Designing a nanobody against a Chryseobacterium CPCC domain

How can a binder cover exposed aromatic and aliphatic side chains while also satisfying the polar groups around them? That is the problem at this site on a cysteine-rich CPCC domain-containing protein from Chryseobacterium, where helical and strand phenylalanines lie beside polar loops.

Target sequence: MTVFGSTKELNPCPCCNFKTIFEKGNYQICPVCFWEDDGNTDDMKTSSANHMTLKEAKENFKSKGAISDQFLKFVDKESEVKYYKNNYL

Starting nanobody (VHH): QVQLVESGGGLVQAGGSLRLSCAASGSIRNFRIMGWYRQAPGKERELVAAIIDGVRTKYADSVKGRFTISRDNAKNTVYLQMNSLKPEDTAVYYCNFLRLSSLREDADEDDYWGKGTPVTVSS

The effects described here are computed from the interfaces of predicted structures, not measured. Numbering runs sequentially along each chain, without an antibody scheme. Each variant is compared with the parent, the best design up to that point.

1. What does Ile33Val do in the binder's CDR1? Result: It is predicted to be damaging. Ile33 rests against target Phe71 and Phe74, whereas the valine variant has no reliable pose. Losing a methylene probably leaves these helix rings less well covered.

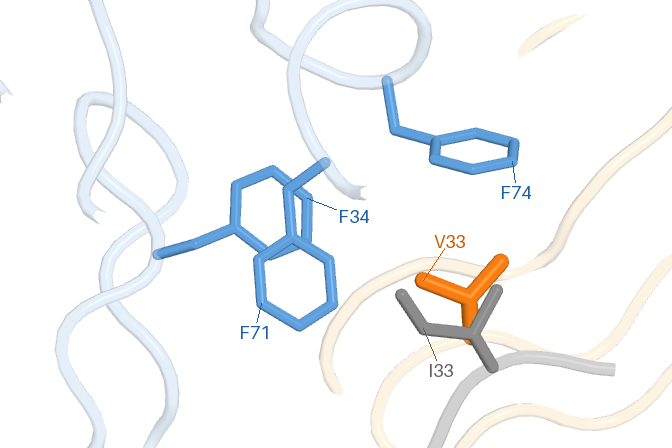
Ile33Val near target Phe34, Phe71 and Phe74, with the old side chain gray, the new one orange and target residues blue. In every panel, a dashed line is a polar contact in that particular model; the text follows the consensus of the predictions, so the two can differ.

2. How does Leu103Gly fare in CDR3? Result: It is predicted to be tolerated, ranking about level with the parent, which is kept. Leu103 has no consistent target contact and glycine only grazes target Ser48, so this side chain seems to contribute little.

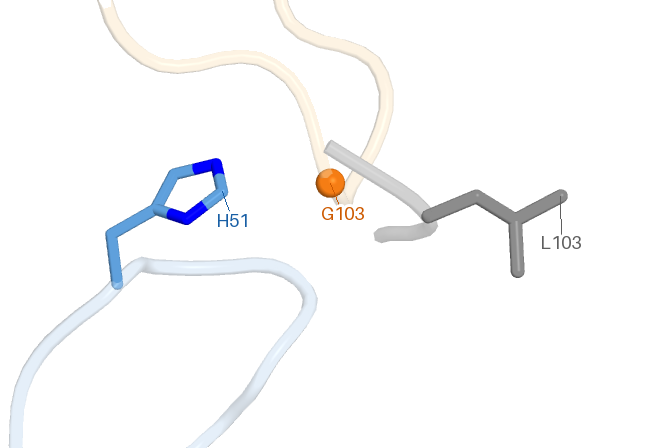
Leu103Gly near target His51.

3. What follows from Val55Tyr in CDR2? Result: The variant scores below the parent. Val55 makes nonpolar contact with target Ile29 and Pro31, but with tyrosine the binder cannot be placed confidently. A long phenolic side chain may fit this patch poorly.

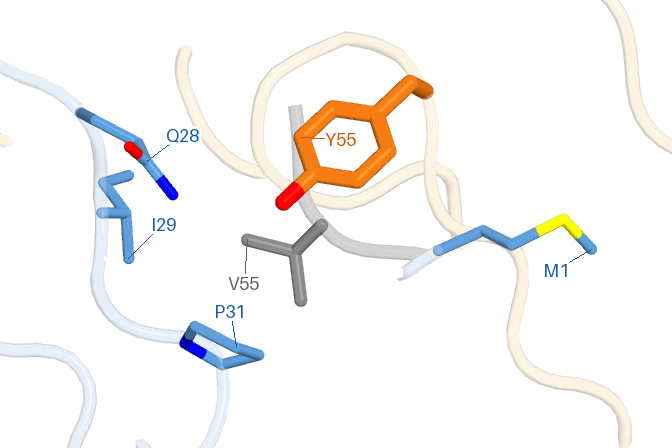
Val55Tyr laid onto the parent's pose, near target Gln28, Ile29 and Pro31.

4. What is the effect of Leu98Pro in CDR3? Result: It ranks lower. Leu98 only brushes target Gln70, yet the proline variant lacks a dependable pose. Proline removes a backbone NH and restricts the chain, which could disturb the base of the loop.

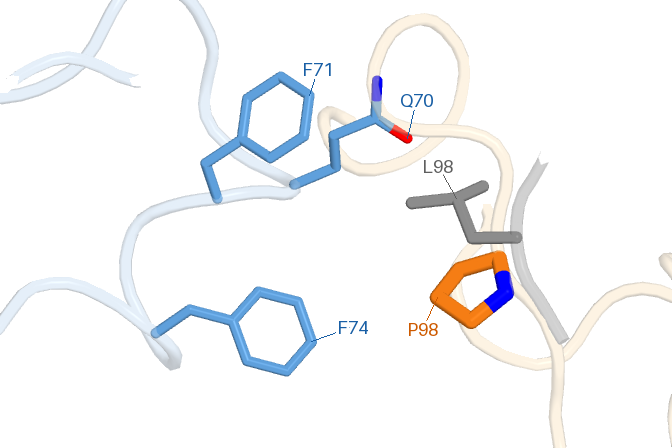
Leu98Pro laid onto the parent's pose, near target Gln70, Phe71 and Phe74.

5. How does Arg32Pro in CDR1 compare? Result: It is predicted to be damaging. Arg32 lies against target Ile29, hydrogen bonds to the Tyr27 backbone and forms a salt bridge with Glu36. Proline offers neither the reach nor the charge, which may explain why its placement is uncertain.

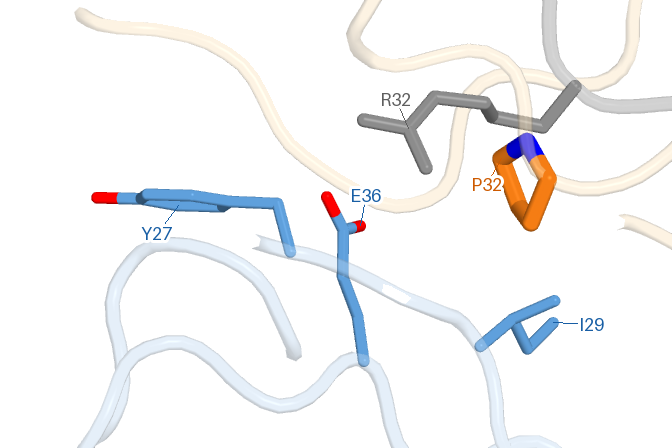
Arg32Pro near target Tyr27, Ile29 and Glu36.

6. What happens with Val55Asp in CDR2 and Glu105Lys in CDR3? Result: The pair scores far below the parent, with no trustworthy pose. Aspartate puts charge where valine meets target Ile29 and Pro31, a plausible cost. Glu105 only skims target His51, but its charge reversal cannot be judged separately.

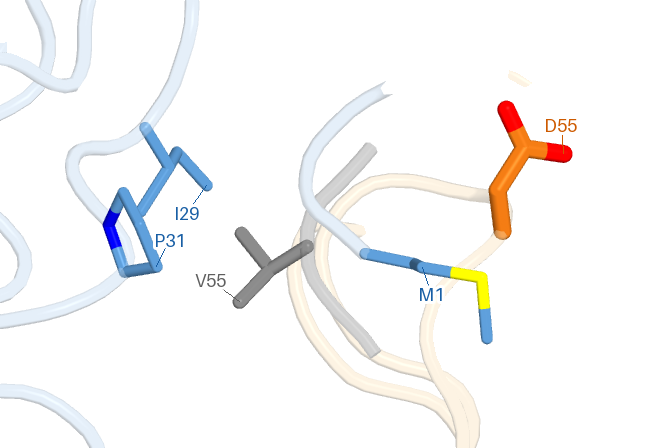
Val55Asp laid onto the parent's pose, near target Ile29 and Pro31.

7. What do Ala50Val and Asp53Thr do together in CDR2? Result: They are predicted to be advantageous, and this variant becomes the parent. Binder residue 50 still meets target Phe74, and residue 53 still grazes target Ile29, but the pose shifts. Binder Arg32 gains contact with target Phe71 and a hydrogen bond to the Phe34 backbone, while binder Leu100 reaches target Asn50. Binder Leu47 and Lys58 lose their packing against target Phe74, and binder Arg56 leaves target Asp76. Fuller coverage of Phe74 or removal of a charge near Ile29 might help, but neither substitution is tested alone.

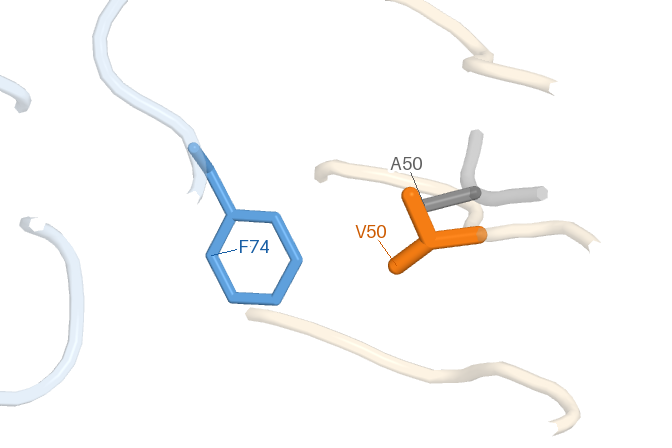
Ala50Val beside target Phe74.

8. How do Arg56Lys in CDR2 and Leu100His in CDR3 fare? Result: The variant ranks far lower and has no well-defined pose. Arg56 hydrogen bonds to the backbone of target Pro31 and Phe74, while Leu100 nestles against target Asn50, His51 and Phe71. Lysine lacks arginine's broad array of donors, and histidine is more polar than leucine, so either could be responsible.

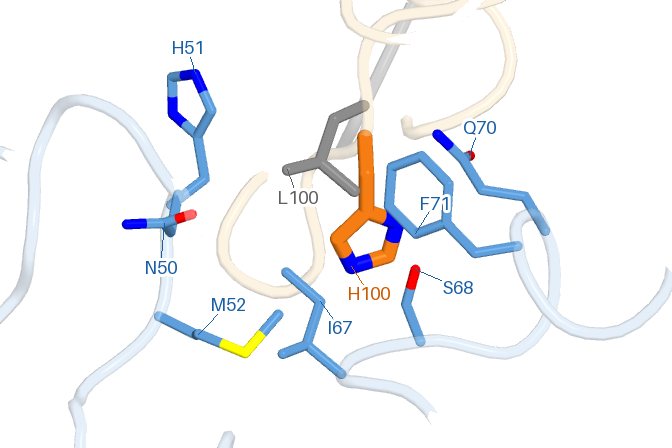
Leu100His near target Asn50, His51, Ile67 and Phe71.

9. What does Val55Trp bring to CDR2? Result: It scores below the parent. Tryptophan keeps valine's contact with target Pro31 but trades Ile29 for Phe22 and Tyr83. Binder Thr53 now meets target Ile29 and Pro31, and binder Leu98 meets target Phe71. These gains do not explain the decline, though the result, like that for tyrosine, suggests a compact residue fits better.

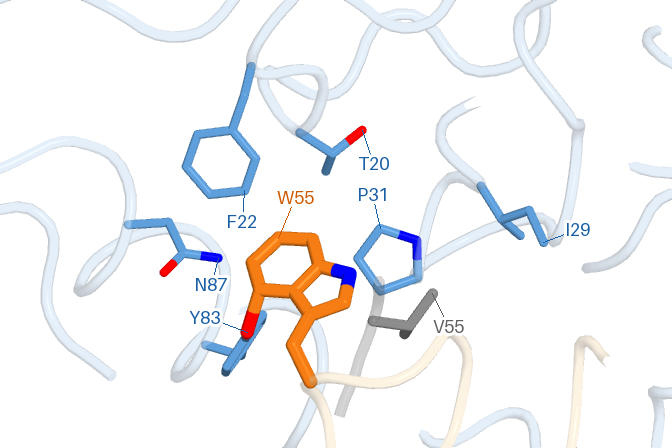
Val55Trp with the parent laid onto the new pose, near target Phe22, Ile29, Pro31 and Tyr83.

10. What comes of Lys58Val in CDR2? Result: It scores far above the parent and is carried forward. Lys58 only brushes target Lys73, and valine only brushes target Phe74, but framework Leu47 of the binder regains its contact with Phe74. Removing a positive charge near Lys73 may ease repulsion and let the nonpolar surfaces settle together.

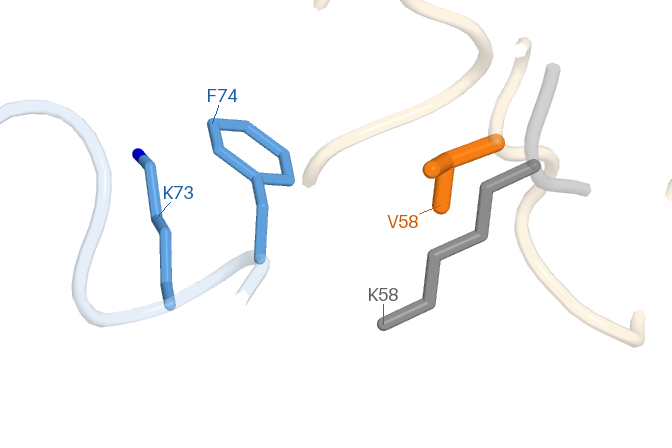
Lys58Val near target Lys73 and Phe74.

11. How does Leu100Trp perform in CDR3? Result: It is predicted to be severely damaging. Leucine fits against target Asn50 and Phe71, while the tryptophan variant finds no convincing pose. The indole is probably too bulky for the space between loop and helix.

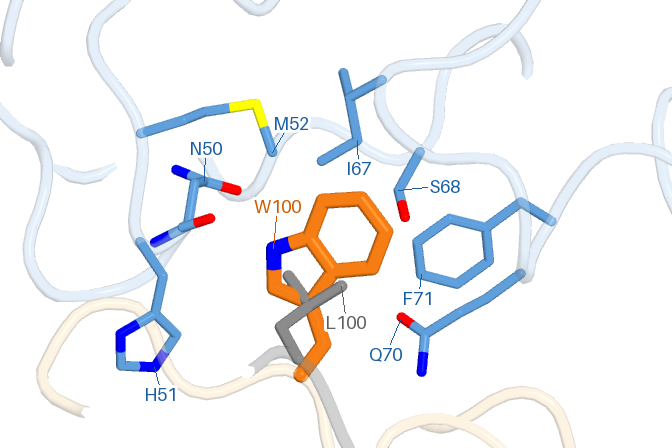
Leu100Trp laid onto the parent's pose, near target Asn50, His51, Ile67 and Phe71.

12. What about Val50Arg in CDR2 with Leu100Val in CDR3? Result: The pair ranks far lower, and its placement is unreliable. Arginine brings length and charge to the binder's contact with target Phe74, while valine shortens the side chain that reaches target Asn50 and Phe71. Either change could loosen the packing.

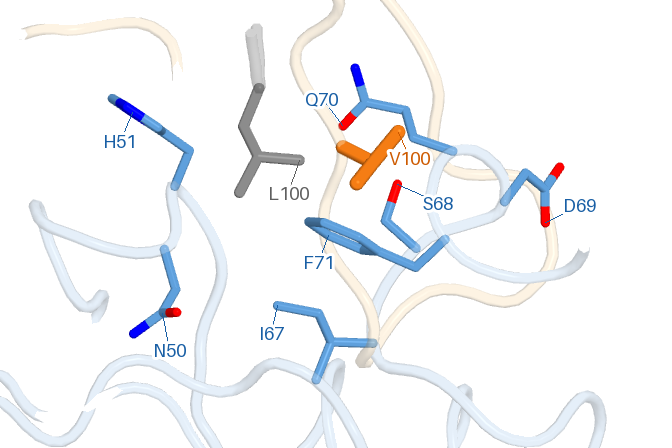
Leu100Val laid onto the parent's pose, near target Asn50, Ile67 and Phe71.

13. What does Leu98Phe do in CDR3? Result: It ranks higher and becomes the parent. Where leucine only grazes target Gln70, phenylalanine lies against both Gln70 and Phe71. The broader ring's coverage of the helix apparently outweighs a lost hydrogen bond between the binder's Arg99 backbone and target Gln70.

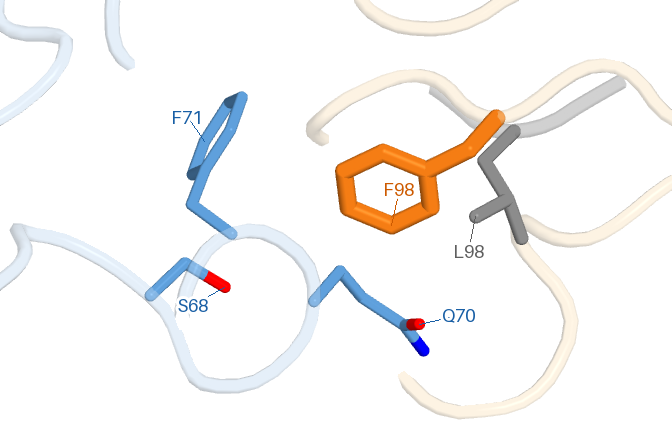
Leu98Phe near target Ser68, Gln70 and Phe71.

14. How does Val50Ile in CDR2 compare? Result: It scores far below the parent. Both side chains touch target Phe74, but binder Leu100 now loses target Phe71. The extra methylene may push the surfaces apart enough to disrupt packing farther along the helix.

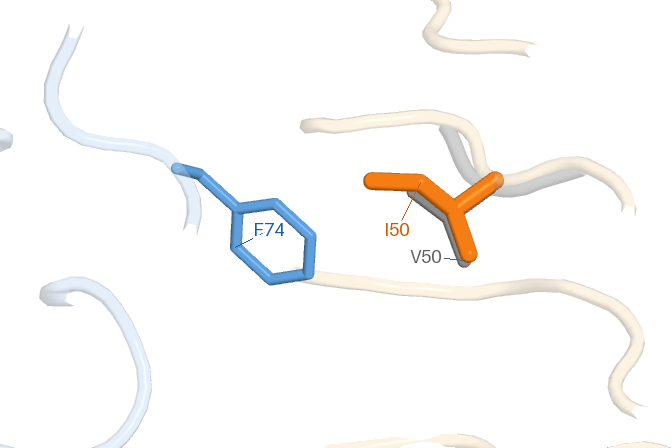
Val50Ile beside target Phe74.

15. What is the effect of Arg32His in CDR1? Result: It is predicted to be strongly damaging. In this parent, Arg32 lies along target Ile29 and Phe71 and hydrogen bonds to the Phe34 backbone. The histidine variant cannot be positioned with confidence, perhaps because the shorter, mostly neutral side chain cannot span these partners.

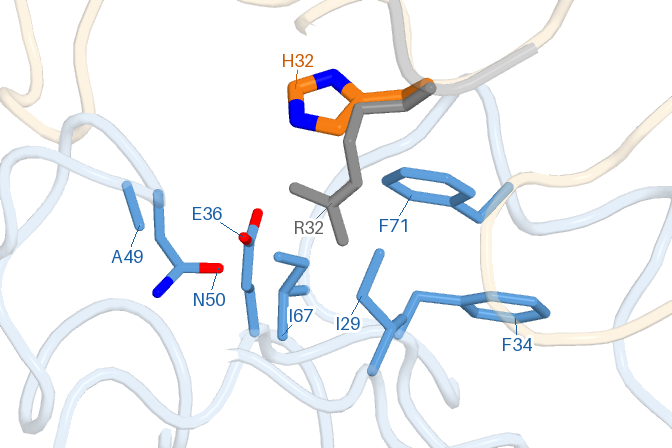
Arg32His laid onto the parent's pose, near target Ile29, Phe34, Glu36 and Phe71.

16. What follows from Arg32Lys in CDR1 with Thr53Met in CDR2? Result: The variant ranks far lower, without a credible pose. Lysine keeps the charge but lacks the flat guanidinium that may suit target Phe71 and the Phe34 backbone. Methionine also adds length where threonine just skims target Ile29, so the cause remains ambiguous.

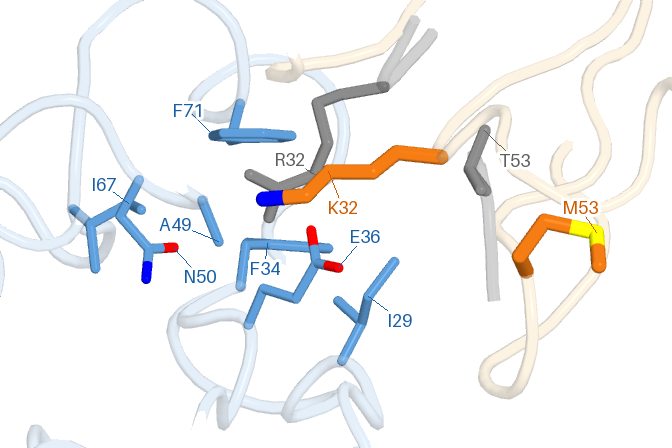
Arg32Lys and Thr53Met, with target Ile29, Phe34, Glu36 and Phe71 shown.

17. How do Arg32Thr in CDR1 and Val55Ala in CDR2 fare? Result: They score far below the parent, and the pose is uncertain. Threonine probably falls short of arginine's partners, while alanine offers less surface than valine to target Ile29, Pro31 and Phe34. Their individual costs are unknown.

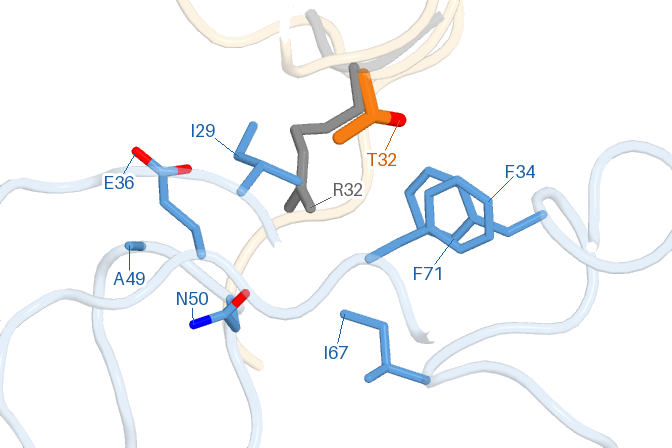
Arg32Thr laid onto the parent's pose, near target Ile29, Phe34, Glu36 and Phe71.

The best design overall is variant 13, which carries Ala50Val, Asp53Thr, Lys58Val and Leu98Phe. It ranks far higher than the starting nanobody, and its interface is predicted with confidence.

Final sequence: QVQLVESGGGLVQAGGSLRLSCAASGSIRNFRIMGWYRQAPGKERELVAVIITGVRTVYADSVKGRFTISRDNAKNTVYLQMNSLKPEDTAVYYCNFFRLSSLREDADEDDYWGKGTPVTVSS

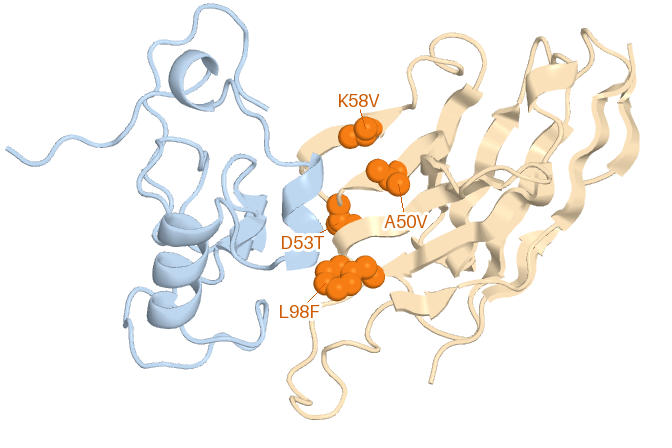
The whole final complex, with the target pale blue, the binder pale orange and side chains that differ from the start as orange spheres.

What does this target want from a binder? The predictions favor closely fitted nonpolar side chains around its Phe71 and Phe74. Binder Ile33 touches both rings; Leu47, Val50 and Ile52 surround Phe74; and Phe98 and Leu100 cover Phe71. Binder Val55 gives compact coverage of target Ile29, Pro31 and Phe34, and valine is preferred to lysine at binder position 58, near target Lys73.

For polar contacts, the predictions favor binder Arg32, which bonds to the target's Phe34 backbone. Binder Arg56 reaches the backbone of target Pro31 and Phe74, and the binder's Ser102 backbone bonds to target His51, though neither binder position is tested alone.

The predictions argue against replacing binder Arg32, shortening Ile33, enlarging Val50 even to isoleucine, or placing large aromatics at 55, tryptophan at 100 or proline at 98. Charge at binder positions 50 and 55 is also suspect, though seen only in paired substitutions. Added bulk is favored where there appears to be room, as with phenylalanine at binder position 98.